# Designing a nanobody against a sugar transporter ATPase

The target is the ATPase subunit of an ABC-type sugar transport system from Rhizobium mongolense.

Target sequence: MNLFEGRVGEGQFHLDQGVMLPLPPCETPADVHTYGVRPEHLTISETGIPATVLVVEPTGAETHVVMLIGSQTAAMVLHDRVTLRLGEAIKVVPDLSKTHLFSSKGMRLN

Starting nanobody, numbered sequentially along the chain: QVKLQESGGGLVQPGESLTLSCAVSVRDFSNFIAGWYRQAPGKQREMVASIFEAGFTLYLDSVKGRFTVSRDNTKNTVKLQMNSLKPEDTAIYYCNAQPLTIRSRPRYWGQGTQVTVSS

Here is the predicted structure of the unmutated complex.
């Protein structure tokens, strides 16, 4: 699972480098420190979270991607053949129903 | 076992330069993202500069144009050239390395080196 460190403010999860992640549509607890999303729950979109491609690894039926979001890394698994290049700027969208929020003590909050 | 060792910190006057160096003890350094983070008293640790195998670099906005990160994959080193230093650059600077593997990308940290820019 990808884990991002940050803080909640004004209805968004603030990463670094000015990057913000969308929160699930539930009430957000006050002590959110970590945002989790599995690689298979991220997709490429025309709009969304800015990411830079670092690694592209095709594995038969899947394409595994490591990318930079802010100054933090994440993995994504795509089920289609996708042509991505090292250093390419893309946009990604999480499945908000599959996102996880954790406290500063590592306790799951949703 | 990954070991990072920083050098080059010190006390300088505003406008002066320092070069930080970090030796990274790994077999396949080219598969790592490497860079520098800093932490000032009472503040959170922040990324200063990162450098990737493909030559892509990322900088904190406030240091852009003054700091330059570079790497030598044959010597397993990452360097930070810090020019036009300001009092707000005063912090402990940490070398960081992270493997770009799919399943796990643990961050490895040095002990840190103090950079102090007198006011």
């Amino acid at each position: 699972m990808n884990l991002f460190e940050g803080r909640v403010g004004e209805g968004q999860f603030h990463l670094d480098q000015g990057v913000m992640l969308p929160l699930p549509p539930c009430e957000t607890p006050a002590d959110v420190h970590t945002y989790g999303v599995r690689p298979e729950h991220l997709t490429i979109s025309e709009t969304g979270i800015p990411a830079t491609v670092l690694v592209v690894e095709p594995t038969g039926a899947e394409t595994h991607v490591v990318m930079l979001i802010g100054s933090q890394t994440a993995a994504m698994v795509l089920h289609d053949r996708v042509t991505l290049r090292l250093g390419e700027a893309i946009k990604v969208v999480p499945d908000l129903s599959k996102t996880h929020l954790f406290s500063s003590k590592g306790m799951r909050l949703n | 076992q990954v070991k990072l060792q920083e050098s080059g910190g010190g006390l300088v006057q505003p406008g002066e330069s320092l070069t930080l160096s970090c030796a990274v003890s790994v077999r396949d350094f080219s598969n790592f993202i490497a860079g520098w983070y800093r932490q000032a008293p009472g503040k959170q640790r922040e990324m200063v500069a990162s450098i990737f195998e493909a030559g892509f670099t990322l900088y904190l906005d406030s240091v852009k144009g003054r700091f330059t990160v570079s790497r030598d994959n044959t010597k397993n080193t990452v360097k930070l050239q810090m020019n036009s230093l300001k009092p707000e650059d005063t912090a402990i600077y940490y070398c960081n390395a992270q493997p770009l593997t799919i399943r796990s990308r643990p961050r490895y940290w040095g002990q840190g080196t103090q950079v102090t820019v007198s006011s």

All structures and binding outcomes here come from computation, not measurement.

## Round 1: Arg105→Thr

The binder's Arg105, in CDR3, hydrogen-bonds to target Asn2 and Thr73 and rests against target Ala74. Changing it to threonine is predicted to diminish binding sharply. No reliable complex emerges, perhaps because threonine is too short to reach those partners.

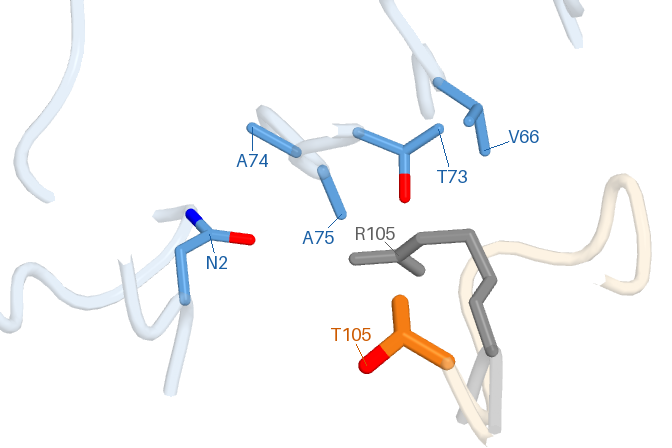
Arg105→Thr, overlaid on the earlier pose near target Asn2 and Thr73, with the old side chain gray, the new one orange and target residues blue. The close-ups each come from a single predicted structure, whose polar contacts are dashed; the text counts only contacts that most of the models share.

## Round 2: Arg105→Gln

Glutamine now replaces the same arginine, the partner of target Asn2 and Thr73. Predicted affinity falls steeply, and the binder's placement is uncertain. A longer neutral side chain apparently cannot substitute for arginine's reach and charged tip.

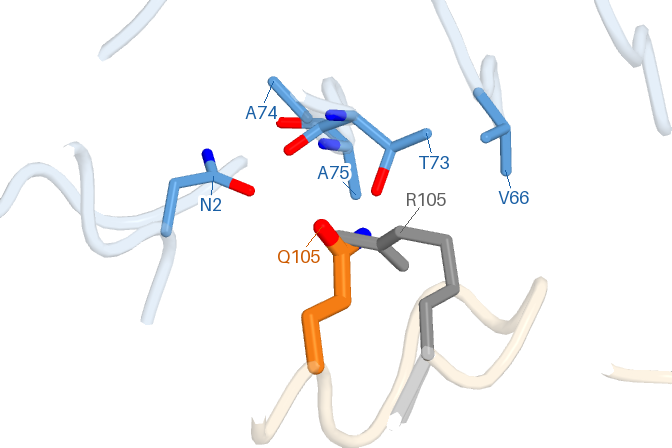
Arg105→Gln beside target Asn2, Thr73 and Ala74.

## Round 3: Phe52→Ala, Arg105→Ser and Arg107→His

Alanine replaces CDR2's Phe52, which lies against target Leu54 and Leu68. In CDR3, serine replaces Arg105, and histidine replaces Arg107, which grazes target Ser71 and Gln72. The result is a large predicted loss, with no dependable pose. Losing Arg105 may suffice to explain it, so the other changes cannot be judged.

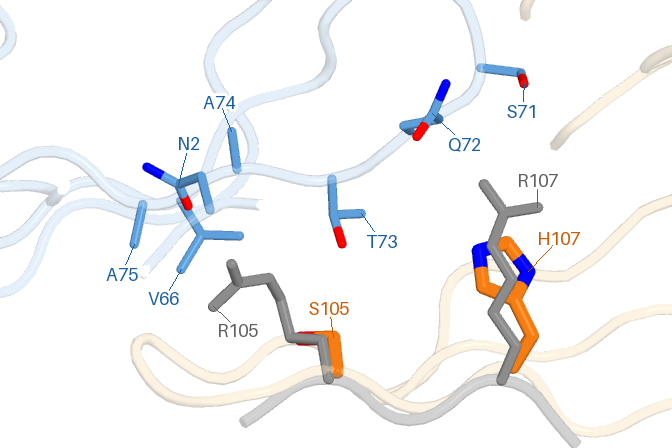
Arg105→Ser and Arg107→His with target Asn2, Ser71, Gln72 and Thr73.

## Round 4: Leu100→Ala and Arg103→Tyr

Both changes lie in CDR3, where Leu100 contacts target Leu54 and Val55 and Arg103 has no lasting partner. Predicted binding is greatly reduced. Without a trustworthy structure, the contacts cannot say which change is responsible.

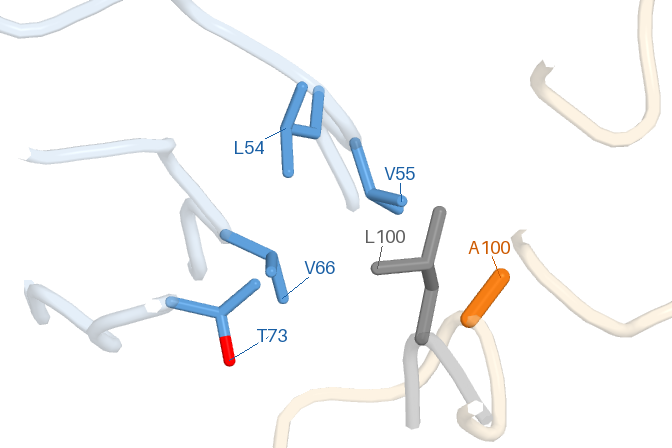
Leu100→Ala near target Leu54 and Val55.

## Round 5: Leu58→Gln

Leu58, in CDR2, sits against target Leu68 and Ser71. Glutamine here is predicted to boost binding greatly, and this variant becomes the running best.

Gln58 keeps the contact with target Leu68 and adds a hydrogen bond to the backbone of target Gly70. It probably suits this spot because its methylene groups can cover a leucine while its amide satisfies a loop backbone. Other contacts shift too: binder Ile33 meets target Leu68, and binder Phe52 trades that residue for target Leu86.

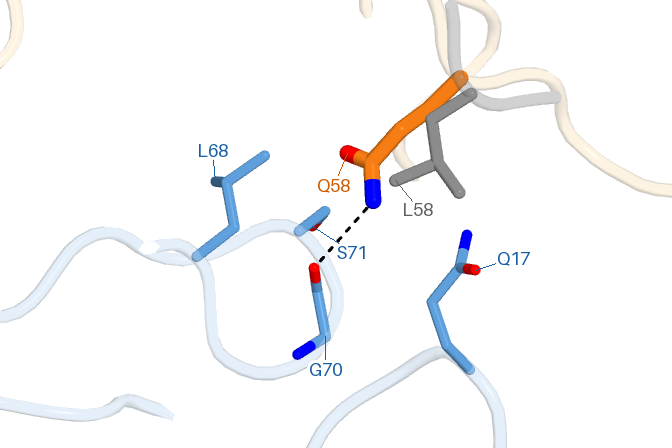
Leu58→Gln with target Leu68, Gly70 and Ser71.

## Round 6: Leu100→Tyr and Thr101→Trp

In CDR3, Leu100 now touches target Leu54, Val55 and Val66, while Thr101 only brushes the last of these. With both made aromatic, predicted affinity drops far below the running best. No clear binding mode remains, possibly because two bulky rings cannot fit against these strands.

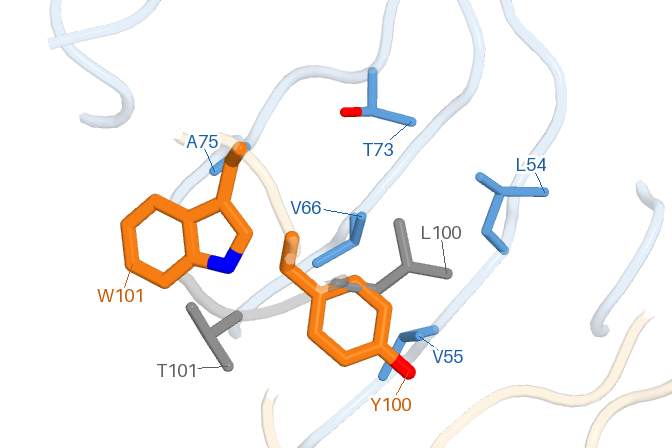
Leu100→Tyr and Thr101→Trp near target Leu54, Val55 and Val66.

## Round 7: Phe56→Ile and Leu100→Ala

Phe56, in CDR2, covers target Thr52, Leu54 and Leu68, while binder Leu100 contacts target Leu54, Val55 and Val66. Shrinking both leaves predicted binding essentially unchanged, and the pair is not kept.

Ile56 meets target Leu54, Leu86 and Gly87, and Ala100 retains only target Leu54. New contacts, including a hydrogen bond from framework Tyr37 to target Ser71, may offset those lost. Since Ala100 is tolerated here, round 4's loss may reflect Arg103→Tyr or the different surrounding sequence.

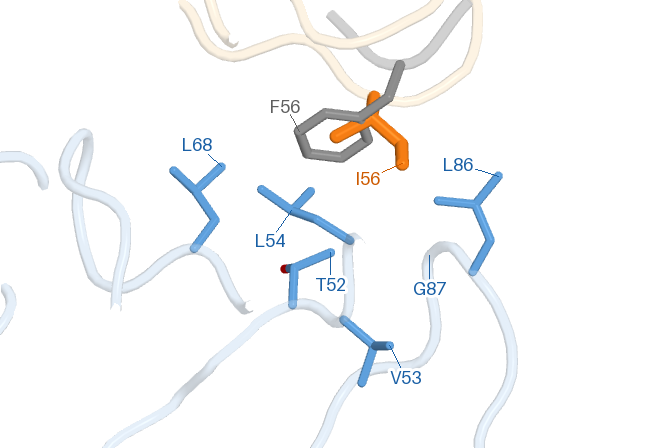
Phe56→Ile among target Thr52, Leu54, Leu68, Leu86 and Gly87.

## Round 8: Phe56→Ile, Pro99→Gly and Ile102→Tyr

The change at Phe56, beside target Leu54, returns with two in CDR3. Pro99 makes no persistent contact, and Ile102 leans on target His64 and Ala75. Predicted binding is improved, and all three enter the running best.

Tyr102 keeps both partners and also reaches target Pro39 and Val77. Ile56 sits as in round 7, Gly99 has no stable partner, and binder Arg105 loses target Thr73 and Ala74. The ring's wider coverage is a plausible cause, perhaps helped by glycine's flexibility, but no change is isolated.

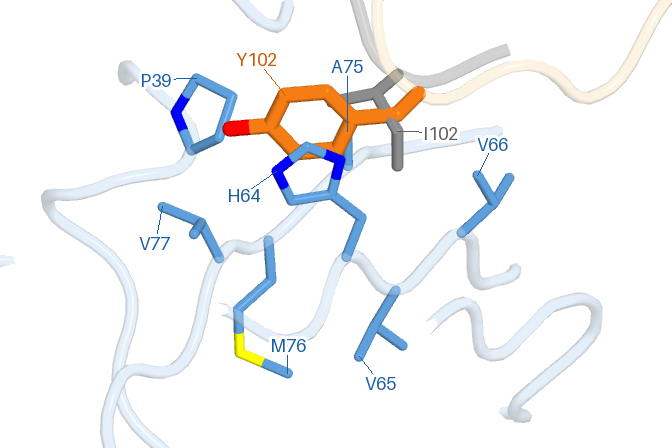
Ile102→Tyr with target Pro39, His64, Ala75 and Val77.

## Round 9: Glu53→Ser and Tyr102→Phe

CDR2's Glu53 touches target Leu86, and CDR3's Tyr102 spans target Pro39, His64, Ala75 and Val77. Predicted affinity holds about level after these changes, so the running best stands. Ser53 loses its contact, while Phe102 keeps the same partners. Neither the glutamate nor the tyrosine hydroxyl seems to contribute much.

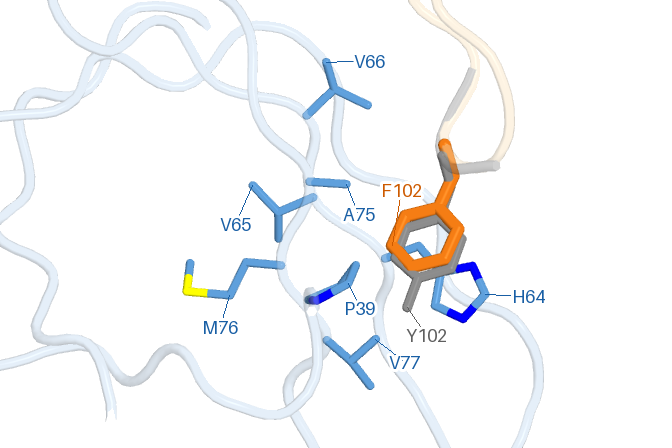
Tyr102→Phe beside target Pro39, His64, Ala75 and Val77.

## Round 10: Arg105→Asp

At this stage, binder Arg105 holds only its hydrogen bond to target Asn2. Aspartate brings a large predicted loss. Asp105 finds no lasting partner, and binder Leu100 and Tyr102 lose target Leu54 and His64, respectively. As with threonine and glutamine, shorter reach and the missing positive group are likely causes.

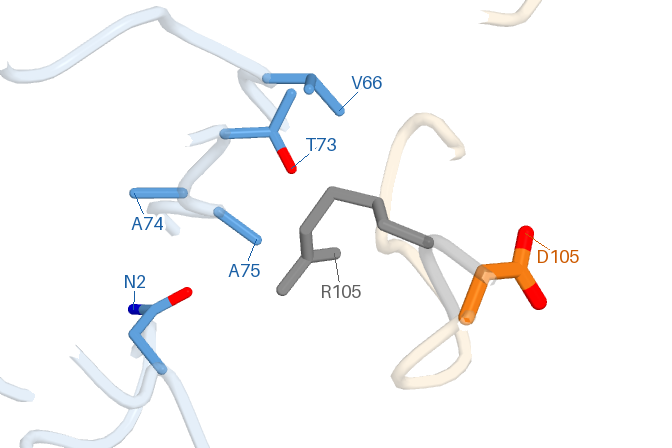
Arg105→Asp near target Asn2, Thr73 and Ala74.

## Round 11: Ile33→Leu and Leu100→Ala

Ile33, in CDR1, contacts target Leu68, and CDR3's Leu100 contacts target Leu54 and Val66. Together the changes give a predicted gain and are carried forward.

Leu33 lies against target Thr73, while Ala100 only skims the surface. In the binder's framework, Tyr37 gains hydrogen bonds to the backbone and side chain of target Ser71, and Met47 reaches target Gln17. Similar contacts accompany Ala100 in round 7, so a small residue may let the framework settle closer, though the gain belongs to the pair.

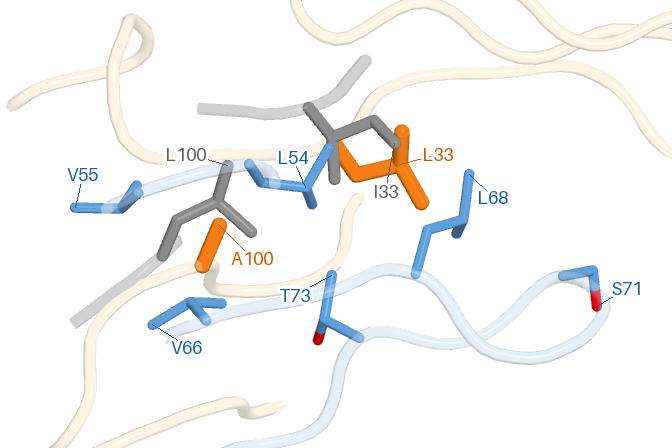
Ile33→Leu and Leu100→Ala with target Leu54, Val66, Leu68 and Thr73.

## Round 12: Leu33→Gln and Arg107→Tyr

Binder Leu33 rests on target Thr73. Binder Arg107 now lies along target Gln72, hydrogen-bonding to it and to the backbone of target Leu3. Replacing both is predicted to diminish binding severely, and no reliable pose is found. Tyrosine probably cannot reproduce arginine's bonds, and glutamine may pack less well than leucine. Either could explain the loss.

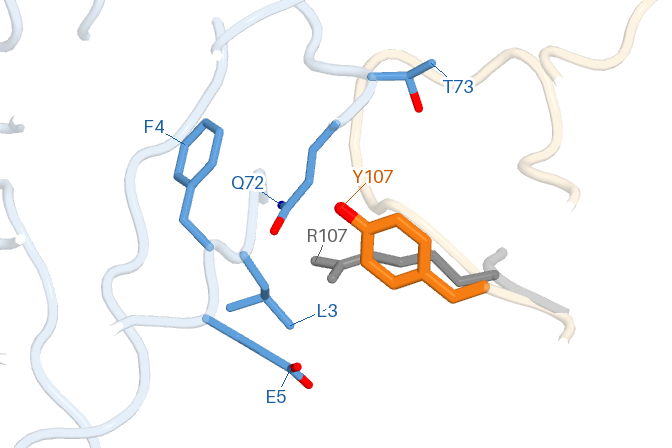
Arg107→Tyr, overlaid on the earlier pose near target Leu3 and Gln72.

## Round 13: Phe52→Tyr, Arg105→Glu and Arg107→Lys

Binder Phe52 covers target Leu54, Val55 and Leu86. Arg105 engages target Asn2 and Thr73 through Ala75, and Arg107 bonds to target Leu3 and Gln72. Predicted affinity falls with the three changes.

Tyr52 loses target Val55, Glu105 disengages, and Lys107 touches target Gln72 without either hydrogen bond. Positive charge alone seems unable to preserve those bonds, although the change at 105 could account for the decline.

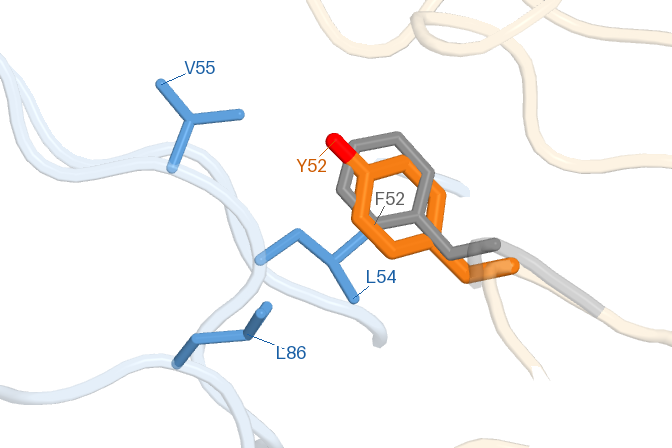
Phe52→Tyr beside target Leu54, Val55 and Leu86.

## Round 14: Tyr102→Phe

This change removes only the hydroxyl from the binder ring lying on target Pro39, His64, Ala75 and Val77. Predicted binding is about the same, and tyrosine stays. Phenylalanine preserves all these contacts, which supports the idea that the ring does the work.

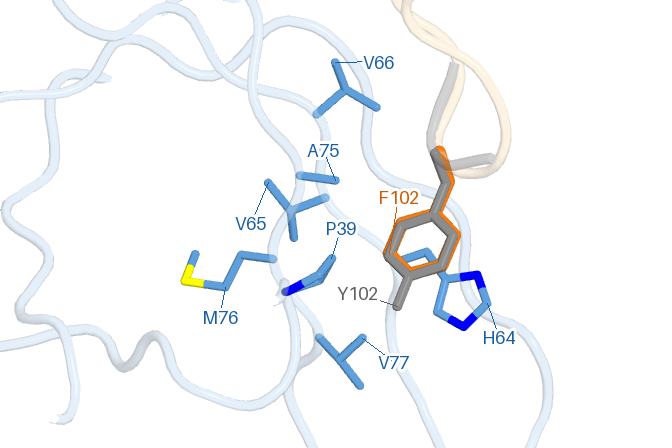
Tyr102→Phe among target Pro39, His64, Ala75 and Val77.

## Round 15: Tyr102→Asp and Arg107→Asn

Short polar residues replace the binder's ring near target Pro39 and Val77 and its arginine bonded to target Leu3 and Gln72. A large predicted loss follows, leaving the binding mode unresolved. Aspartate likely suits the mostly nonpolar patch poorly, and asparagine lacks arginine's reach, but their effects cannot be separated.

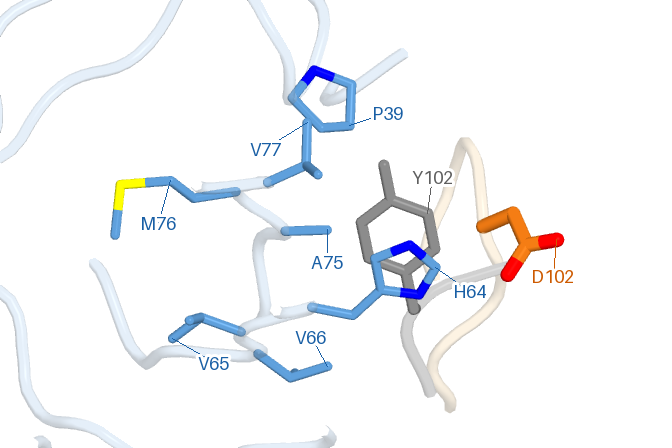
Tyr102→Asp, overlaid on the earlier pose near target Pro39, His64 and Val77.

## Round 16: Thr101→Leu, Tyr102→Asn and Arg107→Tyr

Binder Thr101 lightly touches target Val66, Tyr102 covers the patch around target Val77, and Arg107 bridges target Leu3 and Gln72. Changing all three reduces predicted binding heavily, with no credible placement. Losing the ring and the arginine again is a likely cause, which leaves the effect of Leu101 unknown.

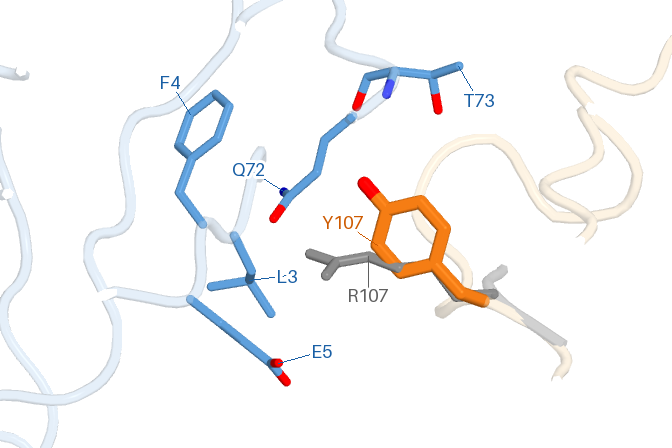
Arg107→Tyr, superimposed on the earlier pose beside target Leu3, Glu5 and Gln72.

## Round 17: Glu53→Ser

CDR2's Glu53 now makes only glancing contact with target Leu86. Serine leaves predicted affinity roughly unchanged and is not adopted. Ser53 has no regular partner, and binder Ile56 also loses target Leu86, suggesting that these particular contacts matter little.

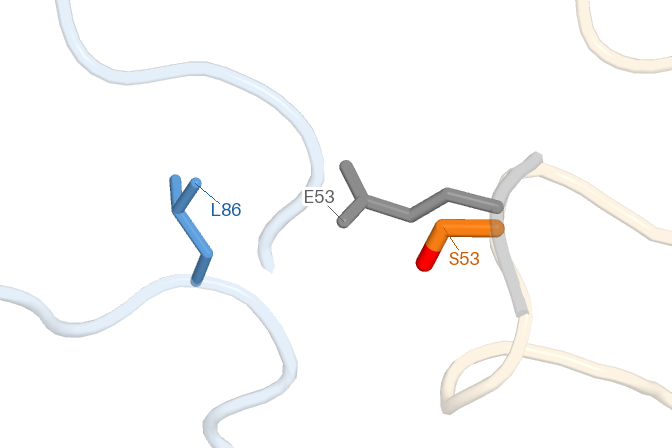
Glu53→Ser near target Leu86.

## The final design

The overall best comes from round 11 and carries Ile33→Leu, Phe56→Ile, Leu58→Gln, Pro99→Gly, Leu100→Ala and Ile102→Tyr. Its predicted binding is far better than the starting nanobody's, and its interface is modelled with confidence.

Final sequence: QVKLQESGGGLVQPGESLTLSCAVSVRDFSNFLAGWYRQAPGKQREMVASIFEAGITQYLDSVKGRFTVSRDNTKNTVKLQMNSLKPEDTAIYYCNAQGATYRSRPRYWGQGTQVTVSS

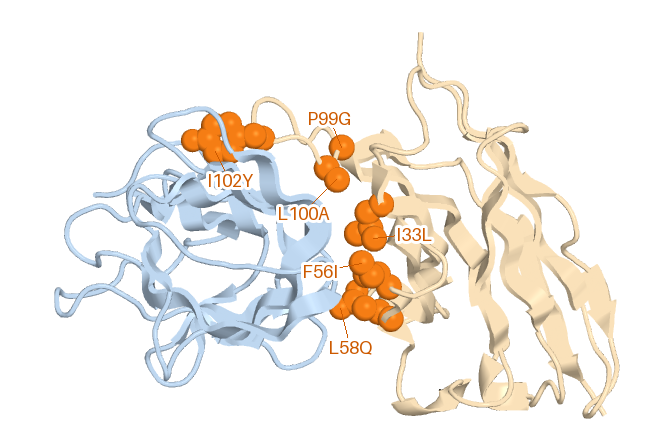
The final complex, with the target pale blue, the binder pale orange and side chains that differ from the start as orange spheres.

## What this target wants from a binder

The predictions favor hydrogen bonds along target Gly70 through Thr73. Binder Gln58, the only change to give a predicted gain alone, bonds to this stretch, as do Tyr37, Gln98 and the backbone of Gly99. They also favor arginine at binder positions 105 and 107, reaching target Asn2 and Leu3. The evidence is firmer for 105, since 107 never changes alone.

Nonpolar packing completes the modelled interface: binder Phe52 and Ile56 around target Leu54 and Leu86, Leu33 on target Thr73, and either tyrosine or phenylalanine at 102 over target Pro39, His64, Ala75 and Val77. Binder position 100 can be small in this setting, and 53 accepts glutamate or serine.

Above all, the predictions argue against shorter neutral or acidic residues at 105. On the weaker evidence of combined changes, they also disfavor replacing Arg107, putting small polar residues at 102, and placing bulky aromatics at both 100 and 101.